# Fitting a nanobody to a ribosomal protein/NADH dehydrogenase domain

How does a binder grip a surface that mixes greasy and charged side chains? The site on our target, a eukaryotic ribosomal protein/NADH dehydrogenase domain-containing protein, spans a helix, strands and a loop. Its leucines invite burial, while its lysines, aspartate and exposed backbone need polar partners or water. All structures and binding outcomes here are computed, not measured.

Target: MASKLALNAAVSELRFVLCQSSPSSAGTREFVSKSYEAIKKANPRLPVLIREAAGAEPSLFVRTAPQGVEKRLSLANLNAADVKKALESLAK

Starting nanobody: QVQLVESGGGLVRTGGSLRLSCAASGSISENVFFKWYRQAPGLQREWIATIYDEESPSYASSVEGRFTGSRENEETVYLYLNNLEPEDTAVYYCEVLDLERFPDYWGQGTQVTVSS

Folding the sequences together gives this model.
Amino acid sequence: MASKLALNAAVSELRFVLCQSSPSSAGTREFVSKSYEAIKKANPRLPVLIREAAGAEPSLFVRTAPQGVEKRLSLANLNAADVKKALESLAK
Amino acid sequence: QVQLVESGGGLVRTGGSLRLSCAASGSISENVFFKWYRQAPGLQREWIATIYDEESPSYASSVEGRFTGSRENEETVYLYLNNLEPEDTAVYYCEVLDLERFPDYWGQGTQVTVSS
């Protein structure tokens, strides 16, 4: 549901890092490819950045306002449903 | 701080079965992933399972069909090891990925030894 993807207003940027081919990133690749538009629709002003890097451990970086603190959540070996659950936890 | 305790390891013959458990004590959030890894002597740690709820466990191809994970409650998961082979000999570790607090927690490991 689009409303489940609406994130806490304190979130000021999301950045997904993933590897184009590795098995550990497969769930992140699937989630991003299928869900990017829904995330932007639910959070139209939120920058959502996608970065591919060979061999990268799949990760979600979350920046929060006003301090600009950035935290990293590993997405390694999460399937697409798990990645969705991780993003939904930020909606709180 | 959260403490993770793996248990249920032991010595078993080829073809045998074990049930491992991972229990978290202390303050973990309700919204966590439990992950199982194993490490044989001299090798890198290998991911083998990720468990969030009963409907969506995932497994490494090396163990799929033989190992089954389940979540007992918010703080405890099991890993059922079936049809064990000598290649499954390793220390098995539990990791908690806390979606609300972000630090990973690891247990001390439990030894599984599979004899011919």

Numbering runs sequentially along each chain, not by an antibody scheme. Every replacement is in the binder, and each mutant is compared with the working design, the best so far.

## 1. Y52->G, E100->D, D104->G

In CDR2, Y52 rests against target K85. In CDR3, E100 forms a salt bridge with target K92, and D104 has no stable contact. Do these replacements improve affinity?

Result: No, predicted affinity holds steady. G52 loses its contact, D100 hydrogen-bonds to target S89, and binder F33 gains K85 while F102 loses K71 and R72. Gains and losses may cancel.

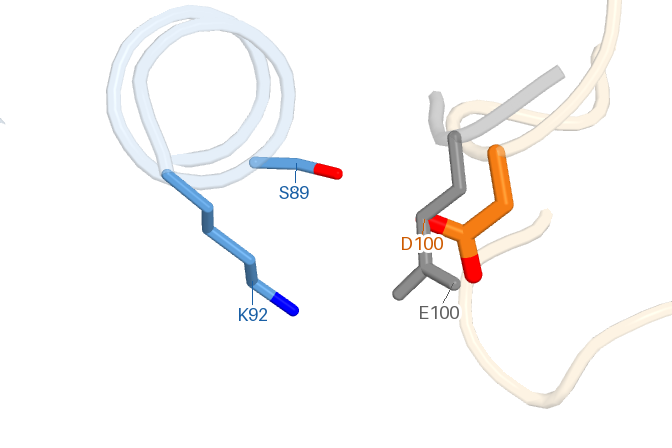
E100->D near target S89 and K92, with the old side chain gray, the new orange and target residues blue. Throughout, dashed lines are the polar contacts of just the one model drawn; the discussion ignores those that don't recur across predictions.

## 2. R101->S

R101 in CDR3 has no lasting contact. Any binding benefit from serine?

Result: No predicted benefit, no harm. Serine makes no contact either, and the starting design stays.

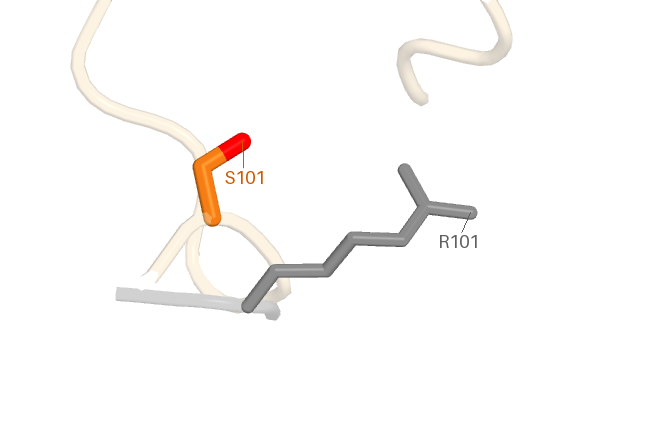
R101->S, with no target residue near enough to draw.

## 3. S58->T

S58 in CDR2 grazes target N77 and N79. Does binding get worse or better with threonine?

Result: Worse, the model predicts, and the complex is no longer placed reliably. The extra methyl may crowd this loop.

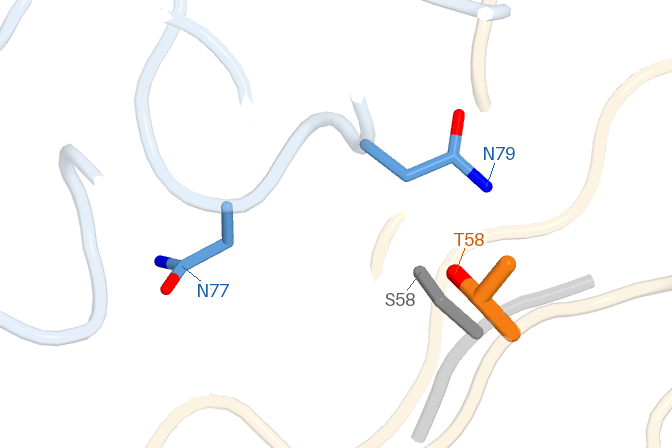
S58->T beside target N77 and N79.

## 4. S56->N, L97->F, L99->E

S56 in CDR2 brushes target N79. In CDR3, both leucines lie against target L73, and L99 also meets A86 and S89. Would this mutant raise or lower binding?

Result: Lower it sharply, by prediction, with no dependable arrangement. Burying a charge among nonpolar groups is a plausible cause, but the three effects cannot be separated.

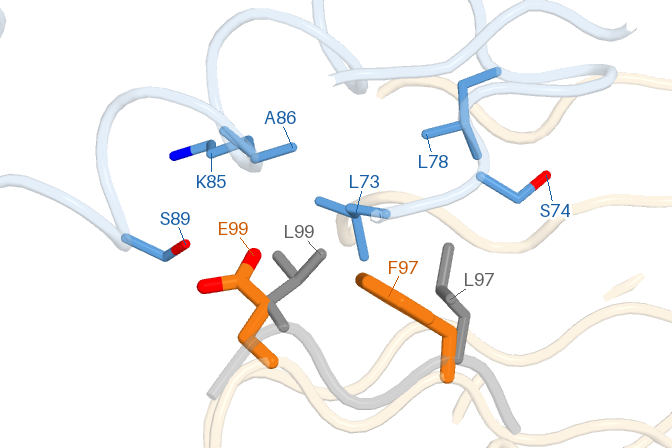
L99->E and L97->F laid onto the earlier design's pose, near target L73, A86 and S89.

## 5. N31->S

N31 in CDR1 lightly touches target S89 and K92. Does serine improve affinity?

Result: No, predicted affinity drops steeply, and the binder's position becomes uncertain. Such faint contacts do not explain the loss.

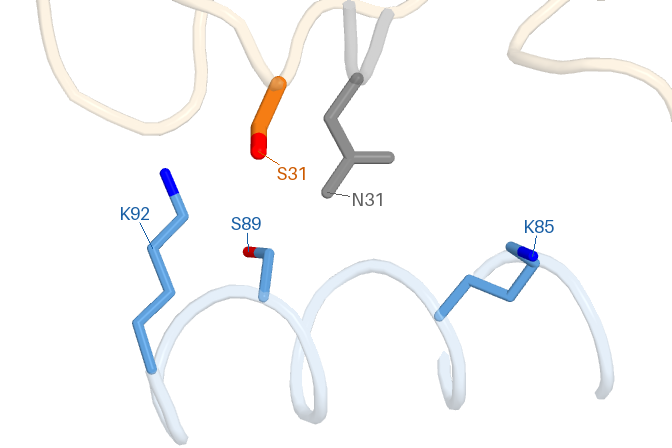
N31->S near target K85, S89 and K92.

## 6. T50->M

T50 in CDR2 hydrogen-bonds to the backbone of target N77. Any benefit from methionine?

Result: None. It is a large predicted liability, leaving no trustworthy pose. Methionine lacks the hydroxyl and may be too long.

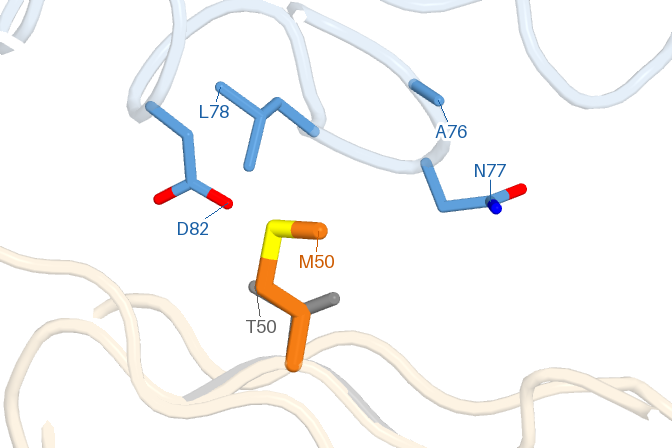
T50->M laid onto the earlier design's pose, near target A76, N77 and L78.

## 7. N31->S, T50->S, S56->L

N31 skims target S89 and K92, T50 bonds to the N77 backbone, and S56 skims N79. Worse or better with all three replaced?

Result: Much worse in the model, with no settled placement. N31->S does comparable damage alone, so we learn little about the others.

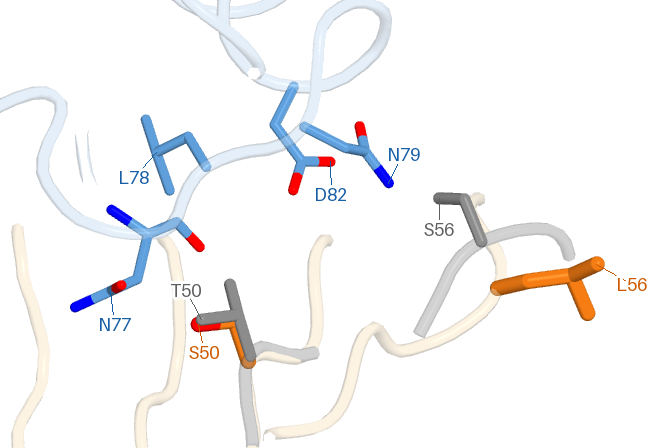
T50->S and S56->L laid onto the earlier design's pose, near target N77, L78 and N79.

## 8. Y52->G

Y52 leans on target K85. Would glycine alone raise or lower binding?

Result: Neither is expected. The contact disappears, suggesting that the ring contributes little overall. We keep the starting design.

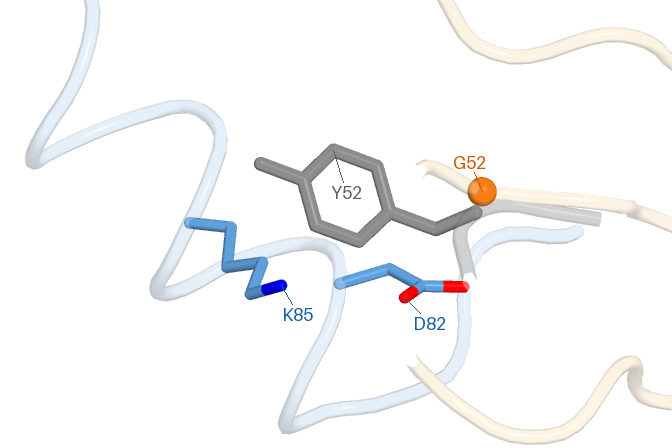
Y52->G near target D82 and K85.

## 9. F33->I, E55->T, P103->G

F33 in CDR1 packs against target L78 and D82. E55 in CDR2 and P103 in CDR3 lack stable contacts. Does affinity improve?

Result: Yes, predicted affinity improves, and this becomes the working design. I33 keeps L78, binder Y52 gains D82, and T55 and G103 make no steady contact. Removing a negative charge near D82 might help, though this mutant cannot apportion credit.

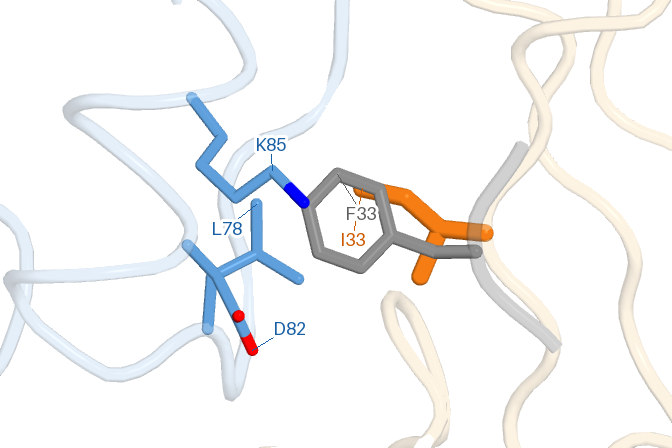
F33->I near target L78, D82 and K85.

## 10. N31->Y, K35->A, L99->N

N31 grazes target S89, K35 in CDR1 hydrogen-bonds to the A76 backbone, and L99 covers L73 and A86. Any benefit here?

Result: None. The predicted loss is large and the pose unreliable. Giving up both a hydrogen-bond donor and nonpolar packing probably hurts, but no single cause is isolated.

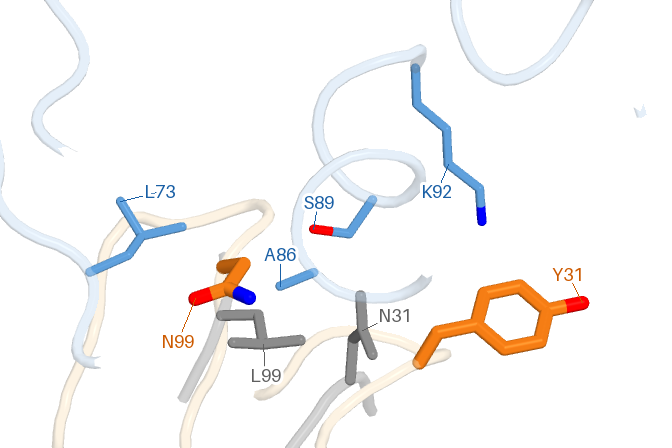
L99->N and N31->Y near target L73, A86, S89 and K92.

## 11. D53->F

D53 in CDR2 forms a salt bridge with target K85. Worse or better with phenylalanine?

Result: Worse, the model predicts. The ring finds no steady contact, so the bridge is apparently lost without compensation.

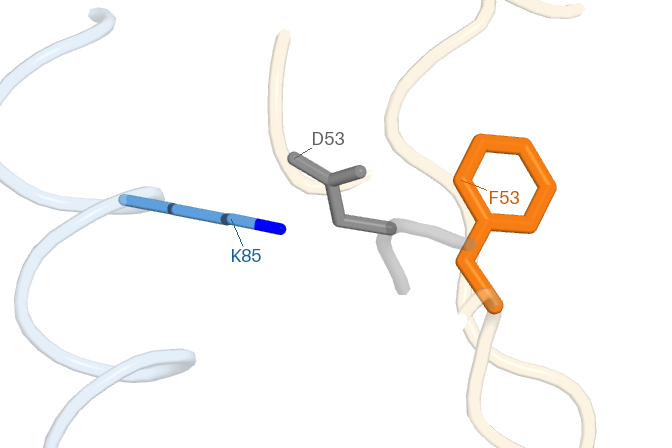
D53->F near target K85.

## 12. D53->L

Take the same aspartate, paired with target K85. Would leucine raise or lower binding?

Result: Neither; predicted binding is about unchanged. L53 packs against target D82 and K85, and neighbouring contacts shift, with binder E100 losing its bridge to K92. Packing that phenylalanine misses seems to offset the lost charge pairs. D53 stays.

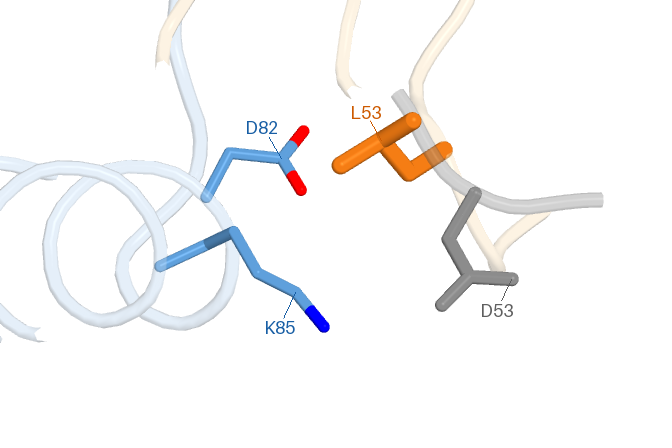
D53->L beside target D82 and K85.

## 13. T50->H

T50 holds the backbone of target N77. Does histidine improve affinity?

Result: No, predicted affinity drops. H50 keeps the hydrogen bond and packs against N77 and L78, while binder Y52 loses K85. Together with methionine, this suggests that bulk is unwelcome even when the bond survives.

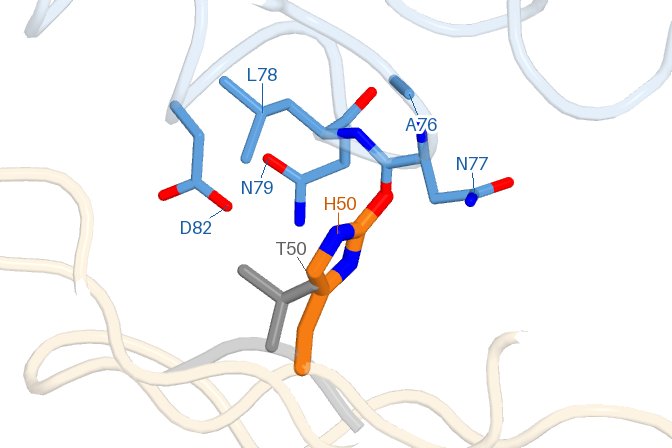
T50->H beside target N77 and L78.

## 14. R101->S

R101 still lacks a stable contact, but the working design now carries I33, T55 and G103. Any benefit from serine?

Result: Yes, a predicted benefit, and S101 is carried forward. It only brushes target K71. Less positive charge near that lysine may help, though the contacts do not explain why the same replacement was neutral earlier.

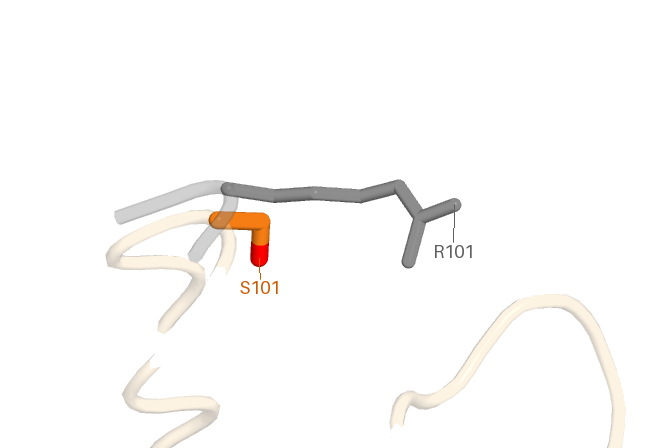
R101->S, with no target residue within drawing range.

## 15. N31->S

N31 now just grazes target S89. Worse or better with serine in this background?

Result: Worse, by prediction. S31 has no steady contact, and binder Y37 loses a hydrogen bond to target N77, although L99 gains K85. Asparagine may help shape CDR1.

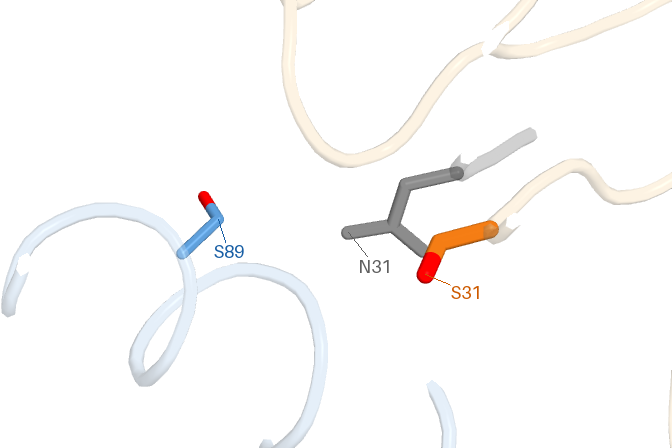
N31->S near target S89.

## 16. T55->E

In the working design, T55 hydrogen-bonds to target D82. Would restoring glutamate raise or lower binding?

Result: Lower it, the model says. E55 makes no lasting contact. A hydroxyl can donate to aspartate, whereas another carboxylate probably repels it.

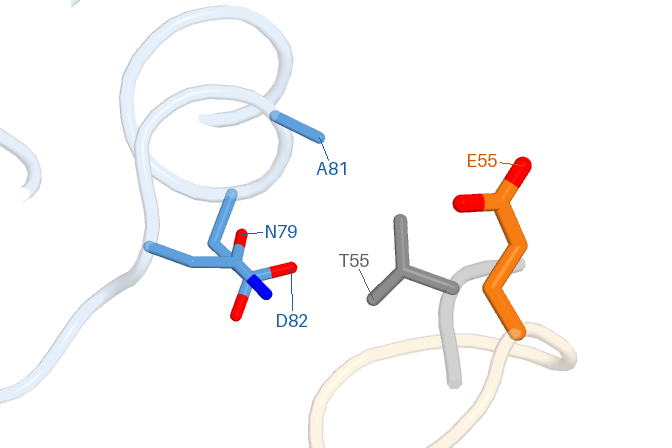
T55->E near target N79, A81 and D82.

## 17. K35->R

K35 bonds to the backbone of target A76. Does arginine improve affinity?

Result: No, predicted affinity falls sharply. R35 keeps that bond, but binder Y37 loses its bond to N77. The broader guanidinium group may fit poorly, though the contacts hardly explain so large a drop.

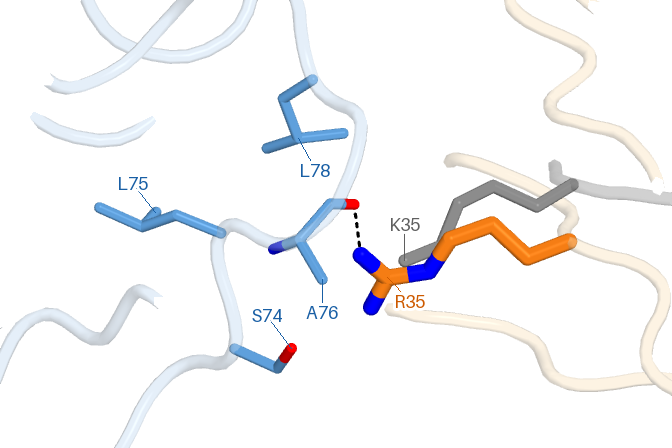
K35->R near target S74, A76 and L78.

## 18. Y52->G

Y52 now rests against target D82 and K85. Any benefit from glycine?

Result: Yes, a predicted benefit, and G52 is kept. It merely grazes D82, but binder D53 gains a backbone hydrogen bond with K85, and L99 also reaches K85. The Y37–N77 and L99–L73 contacts are lost. Removing the ring may let CDR2 settle against the helix, an advantage not seen in the starting background.

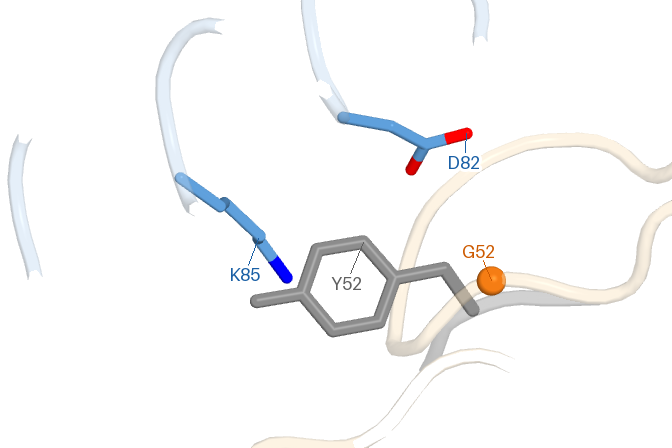
Y52->G near target D82 and K85.

## What this target wants

The best design carries F33->I, Y52->G, E55->T, R101->S and P103->G. It is predicted to bind far better than the start, with a confidently modelled interface.

Final nanobody: QVQLVESGGGLVRTGGSLRLSCAASGSISENVIFKWYRQAPGLQREWIATIGDETSPSYASSVEGRFTGSRENEETVYLYLNNLEPEDTAVYYCEVLDLESFGDYWGQGTQVTVSS

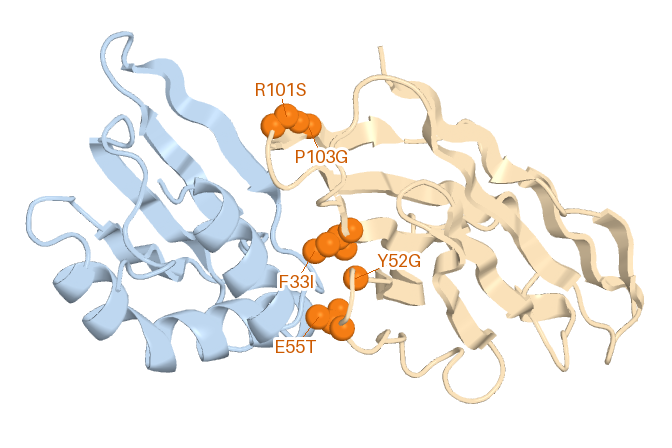
The final complex, target pale blue and binder pale orange, with side chains that differ from the start as orange spheres.

The predictions favor nonpolar side chains over the strands and helix. Binder L97 meets target L73, L99 meets K85 and A86, and I33 meets L78 and D82. F102, never replaced, spans V62, K71, R72, L73 and L90.

At the target's loop, they favor polar groups of the right size: binder K35 for the A76 backbone and T50 for the N77 backbone, with framework W47 against N77. Along the helix, they favor the T55 hydroxyl for target D82 and aspartate at 53 for K85, although leucine there does about as well in an earlier design. Binder G52 and S101 help only once other replacements are present.

The predictions argue against bulk at binder position 50, arginine at 35, phenylalanine at 53, glutamate at 55, serine at 31 and threonine at 58. Polar residues at 99 also look risky, though they appear only alongside other replacements.